# Fitting a minibinder to bacterial PyrR

The starting design was a 76-residue helical minibinder that lay against the bacterial bifunctional protein PyrR through its first and fourth helices. All structures and binding effects described here were predicted by computer, not measured.

Target: MTSNIVMQSADVTRAITRIAHEILESNRGSSNLVLLGIPTRGVTLARRIAAAIASIDGVHVPLGSLDVTMYRDDLQKQPLREPAPTNVPVDIEHATVVLVDDVLYSGRTVRAALDALTDLGRPDVVRLAVLVDRGHRELPIRADYVGKNLPSSSGERVNVSLSETDGVDSVDIEREAP

Starting binder: SRRERRRYRKARLLRELFKLFRRGAKIDDPEIQAIVRELGLTEEQEELLRDVDRAKTKDRLYNRQVKLWYAVMRDQ

In silico complex, binder last:
């Protein structure tokens, strides 16, 4: 059983920079924008995207975290995840919220995030940024900003590694076959 | 394993508890008390539950529920 690296550190950096540019263009800069990362790696990615935006534009976008563990409705079908705190630094009423996650798979994490947002306010717009879209959606949910489209089979696992948590930046595909 | 099954049961109960509080249930509500009885909380955990009940905003509710979660799940 082996893993194939499909993004190295330079690839991750280029994807984040491109996502930052795309966010700025679709929101005409950073006006009334907030990034909310879904813990854990989504928060790291959101922080990097915010830094890239500041580098491009000189504007510091509010950055927070939105945990969704207790909003999920598929607990019995997933390994237990430990919840993390939610920290939303601004009133999201009438804001543009960009949710940030590492991998888009079934879409159920995003559904849970949308549910969590209804408790916090009514943003004008919610958009989604992911580093990897691996397909196999179970819900009609699409990301607005995608770092890499990485079609994979159900027998493969897509692993995102970020230096802040894992010591290295990479994306790999791991086969689970016998 | 018996340990893993117990952890999943506790996690499910904690999520149901969150959903009830989210909908405005209070600590004295029969549905809440039934879950609390099933969890078998310690005195320390009961104090954390009271903090959840006192939360004035939904983000405070969530974050206090996270503290309760760790206290309960740490005990297995």

Binder F18, Y62, Q65 and W69 gathered around target M70, with Y62 also hydrogen-bonding to target D67 and the nearby backbone. On one side, binder R22 and K58 formed salt bridges with target D119. On the other, helix 4 followed the target loop from E82 to T86.

## 1. Positions 18 and 65

Changing F to Y at position 18 and Q to A at position 65 greatly reduced predicted binding. Binder Y18 left target Y71 and hydrogen-bonded to the D119 backbone, while the shorter A65 only grazed target M70. The binder shifted, and its R22 also lost target Y71. The starting design remained the incumbent.

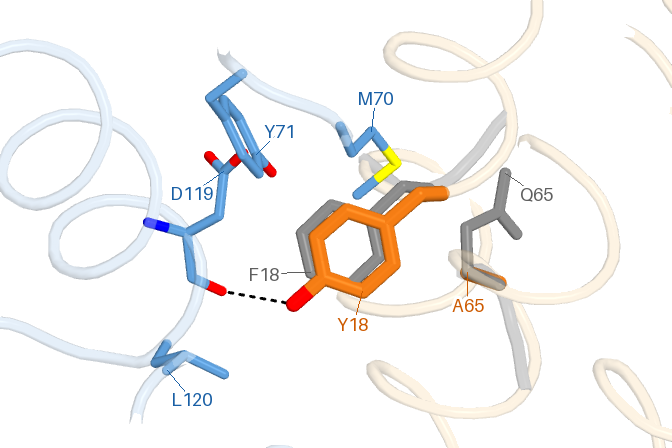
F to Y at 18 and Q to A at 65 near target M70, Y71 and D119, with old side chains gray, new ones orange and target residues blue. The close-ups each come from a single predicted structure, whose polar contacts are dashed; the description keeps to bonds found in a majority of the models.

## 2. Positions 7, 18 and 66

The mutant with R to K at position 7, F to Y at position 18 and V to I at position 66 was far inferior by the score. Position 7 remained peripheral. Binder Y18 again traded target Y71 for D119, and I66 met target D67 and M70 but lost A84 as the pose shifted. None was kept.

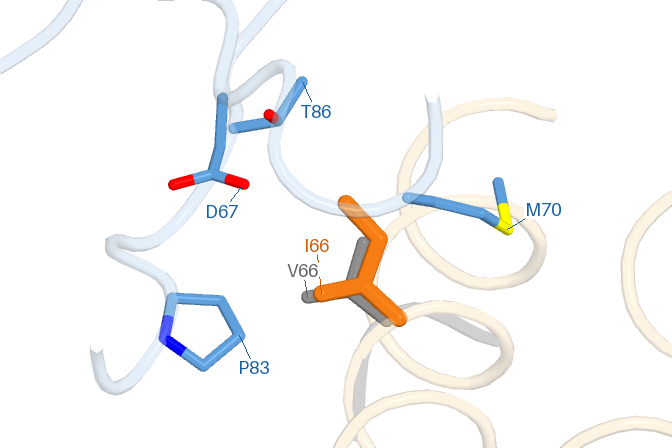
V to I at 66, with target D67, M70 and P83.

## 3. Positions 18, 65 and 66

F to Y at position 18, Q to L at position 65 and V to F at position 66 were together predicted to be strongly deleterious, and were dropped. Binder L65 still touched target M70, but Y18 lost both M70 and Y71. The bulky F66 reached target D67 and T69 at the expense of A84. The recurring shift suggested that Y18's hydroxyl disturbed this arrangement, though it was never tested alone.

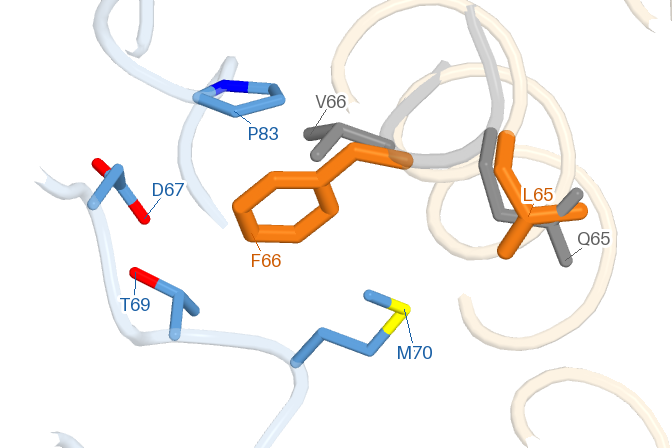
V to F at 66 and Q to L at 65, with target D67, T69, M70 and P83.

## 4. Positions 11, 22 and 73

With A to V at position 11, R to E at position 22 and M to A at position 73, the binder was predicted to bind far more weakly. Binder E22 replaced salt bridges to target D115 and D119 with a negative charge beside D119, making repulsion a likely cause. V11 lost target L80, and position 73 stayed marginal. The incumbent stood.

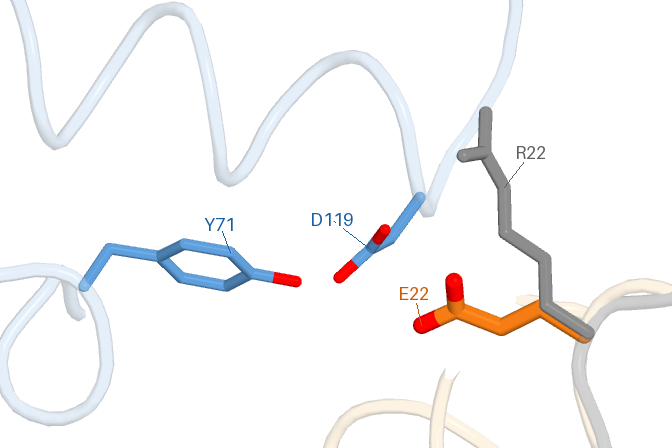
R to E at 22, with target Y71 and D119.

## 5. Positions 15, 69 and 70

Predicted binding improved with R to A at position 15, W to F at position 69 and Y to R at position 70. Binder A15 gave up a hydrogen bond to the target T69 backbone, and F69 kept target P83 but lost M70. R70 preserved the bond to the target P83 backbone and put positive charge beside E82, while binder K19 gained a bond to the target R72 backbone. Less crowding and better charge pairing may both have helped. This mutant became the incumbent.

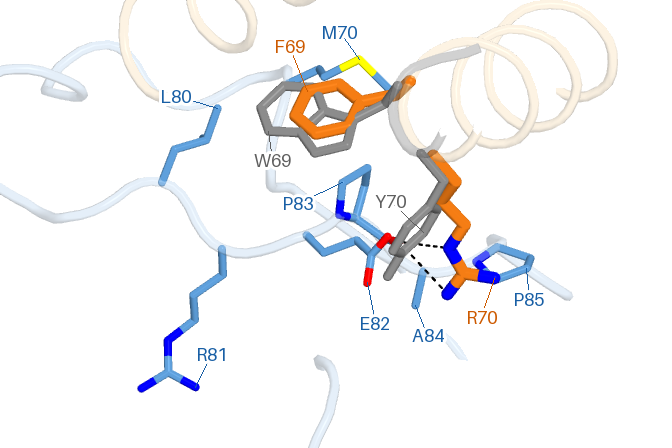
W to F at 69 and Y to R at 70, with target M70, E82 and P83.

## 6. Positions 19, 62 and 70

Changing K to D at position 19, Y to R at position 62 and R to M at position 70 sharply reduced predicted binding. The binder took a different pose, with D19 off the target and its M70 lacking the bond to the target P83 backbone. R62 paired with target E82, abandoning the tyrosine's packing and hydrogen bonds around D67 to Y71, plausibly the costliest loss. All were discarded.

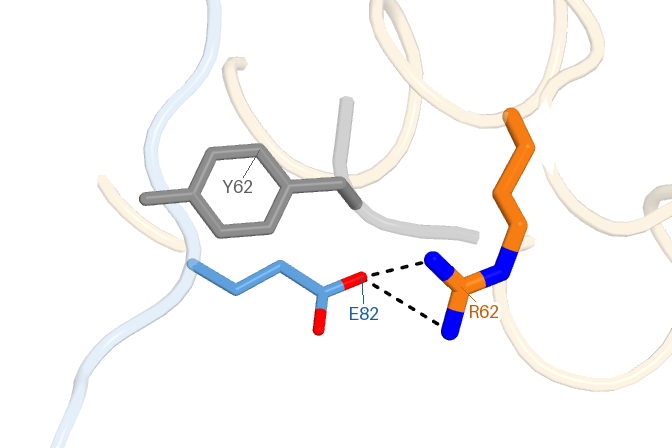
Y to R at 62, with target E82.

## 7. Positions 8 and 59

The mutant carrying Y to R at position 8 and D to V at position 59 was predicted to bind more tightly and became the incumbent. Binder Y8 had rested on target L75, whereas R8 hydrogen-bonded to the L75 and Q78 backbone and lay against L80. Arginine suits exposed backbone carbonyls. V59 made little contact, but removing an acid near target L120 and its neighbour D119 may also have helped.

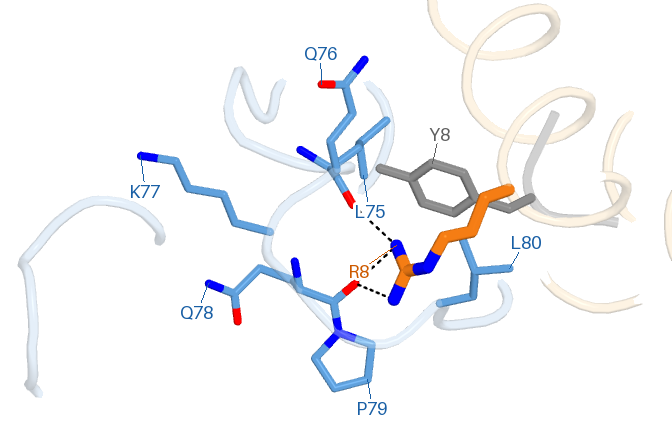
Y to R at 8, with target L75, Q78 and L80.

## 8. Positions 15, 18 and 31

A to V at position 15, F to Y at position 18 and E to R at position 31 left predicted binding essentially unchanged, so the incumbent stayed. Binder V15 added target L75, and R31 lay off the interface. Here Y18 retained target M70 and Y71 and hydrogen-bonded to the latter, so its effect seemed to depend on context. Hydrogen bonds lost by binder K19 and R22 may have offset these gains.

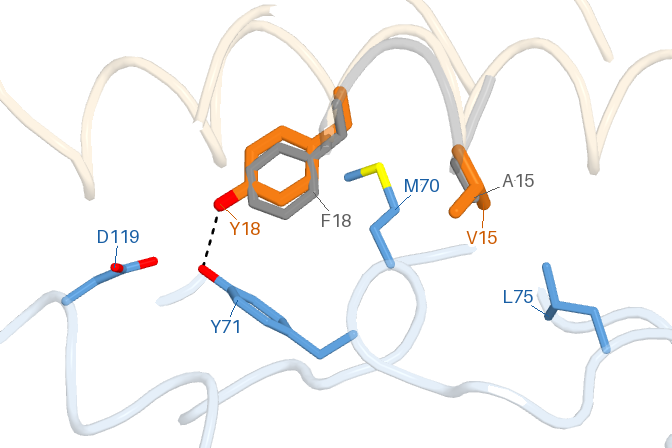
F to Y at 18 and A to V at 15, with target M70, Y71 and L75.

## 9. Positions 18, 69 and 70

Combining F to W at position 18, F to M at position 69 and R to F at position 70 was predicted to be highly deleterious. Binder W18 kept the same partners, while M69 exchanged target P83 for L75. F70 spread along the target loop but could supply neither the E82 salt bridge nor the P83 backbone bond. Binder R8 also lost its bonds to target L75 and Q78. The mutant was set aside.

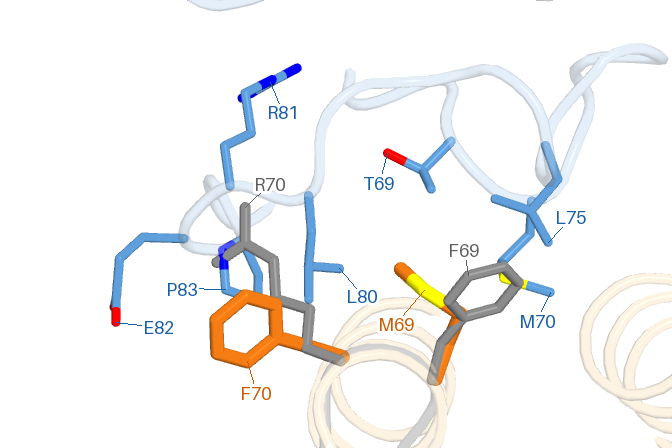
R to F at 70 and F to M at 69, with target M70, L75, E82 and P83.

## 10. Positions 12 and 65

R to V at position 12 with Q to A at position 65 was superior by the score, and both were carried forward. Binder V12 kept target Q76 and added L75, a natural nonpolar partner, while A65 still touched target M70. Binder R8 gained a bond to the target Q76 backbone and K19 settled against target Y71, suggesting a closer fit along helix 1.

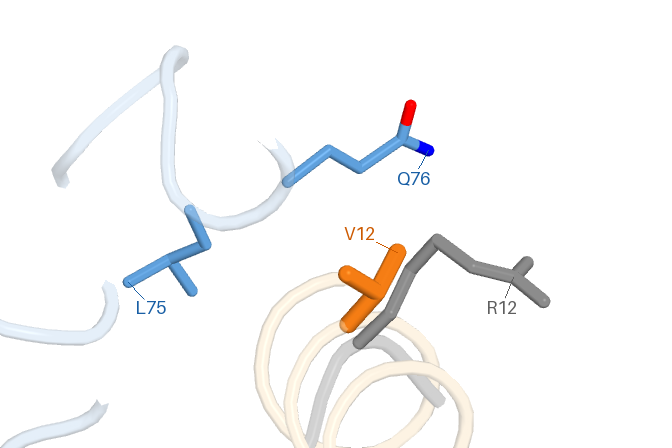
R to V at 12, with target L75 and Q76.

## 11. Positions 19, 58 and 65

Predicted binding fell steeply with K to R at position 19, K to R at position 58 and A to K at position 65. Despite keeping their charge, binder R19 lost target Y71 and R72, and R58 lost the salt bridge to target D119. K65 still met target M70, but binder R8 lost its bonds to target L75 and Q76. Side-chain shape may have mattered as much as charge. The incumbent was retained.

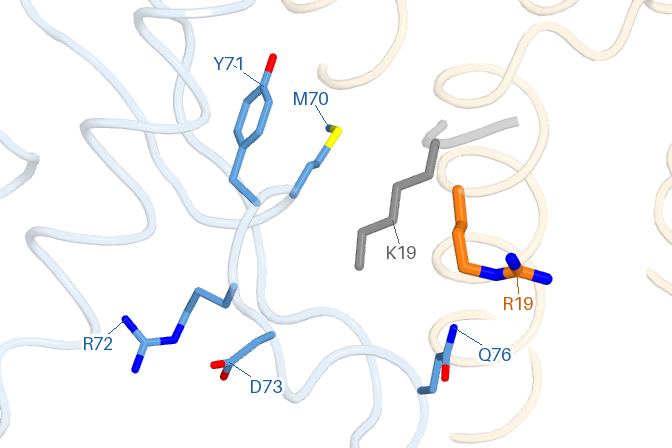
K to R at 19, with target Y71, R72 and Q76.

## 12. Positions 59 and 63

The mutant with V to F at position 59 and N to R at position 63 was predicted to bind much more weakly and was dropped. Binder F59 pressed against target T86 and L120, but R63 lost the asparagine's P85 contact and T86 backbone bond. Binder K58, Y62 and V66 also lost interactions, as though the added bulk had unsettled helix 4.

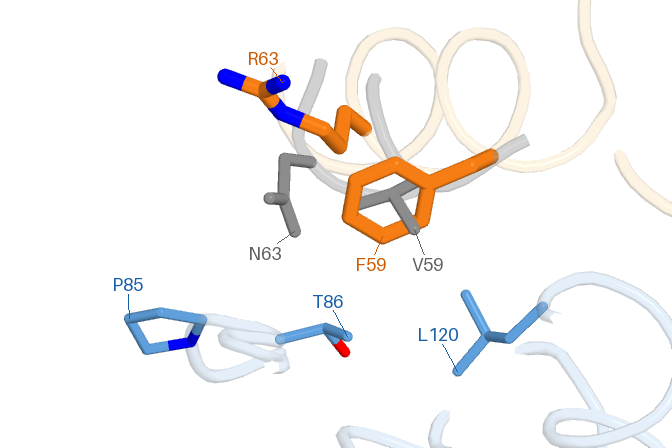
V to F at 59 and N to R at 63, with target P85, T86 and L120.

## 13. Positions 8 and 74

R to H at position 8 and R to H at position 74 were together predicted to be neutral, leaving the incumbent in place. Binder H8 kept the backbone bonds to target L75 and Q78, though not Q76. H74 replaced the salt bridge to target E82 with a hydrogen bond. Hydrogen-bond donors apparently sufficed at both sites.

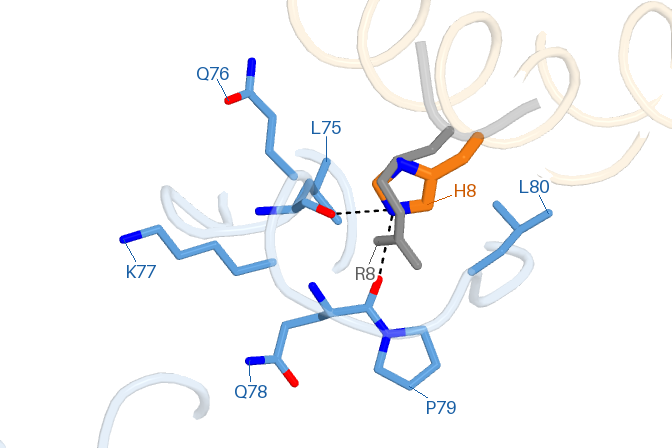
R to H at 8, with target L75, Q76, Q78 and L80.

## 14. Positions 8 and 18

Changing R to E at position 8 and F to V at position 18 reduced predicted binding. Binder E8, unable to donate hydrogen bonds to backbone carbonyls, merely brushed target Q76. The smaller V18 kept target M70 but lost Y71, and binder V12 and K19 also lost contacts. Neither change was kept.

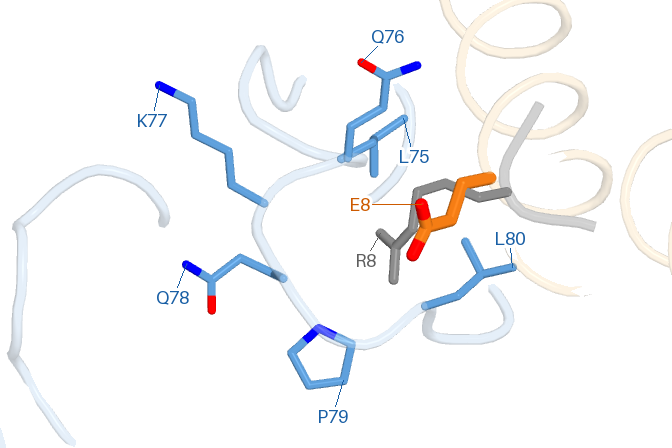
R to E at 8, with target L75, Q76 and Q78.

## 15. Positions 15 and 74

A to W at position 15 with R to K at position 74 was inferior by the score and was not adopted. Binder W15 reached beyond target M70 to T69, L75 and L80, but R8 lost target Q76 and V12 lost L75, perhaps through crowding. K74 no longer held target E82.

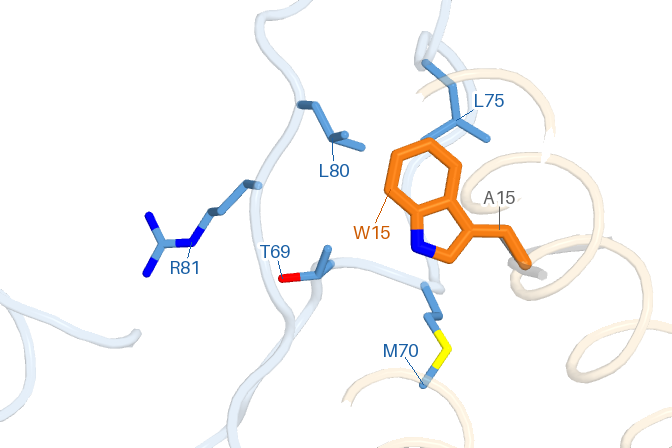
A to W at 15, with target T69, M70, L75 and L80.

## What PyrR asks of a binder

The best design was mutant 10, which combined the changes from mutants 5, 7 and 10. It had a confidently modelled interface and was predicted to bind far more tightly than the start.

Final binder: SRRERRRRRKAVLLAELFKLFRRGAKIDDPEIQAIVRELGLTEEQEELLRDVDRAKTKVRLYNRAVKLFRAVMRDQ

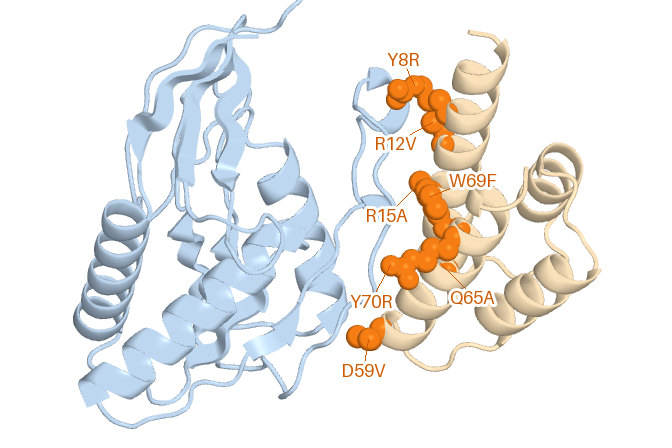
The final complex, with the target pale blue, the binder pale orange and changed side chains as orange spheres.

Because changes came in groups, individual preferences remained inferences. The predictions favored aromatic binder residues F18, Y62 and F69 around target M70, Y71 and P83, with compact side chains at binder positions 12, 15, 65 and 66. Around this core they favored R22 and K58 facing target D119, R70 facing target E82, and K19 and N63 bonding to the target backbone. Arginine or histidine suited binder positions 8 and 74.

The predictions argued against acids at binder positions 8, 19 and 22, added bulk at 59, 63 and 66, tryptophan at 15, and nonpolar residues at 70. Extra packing did not make up for lost hydrogen bonds and salt bridges.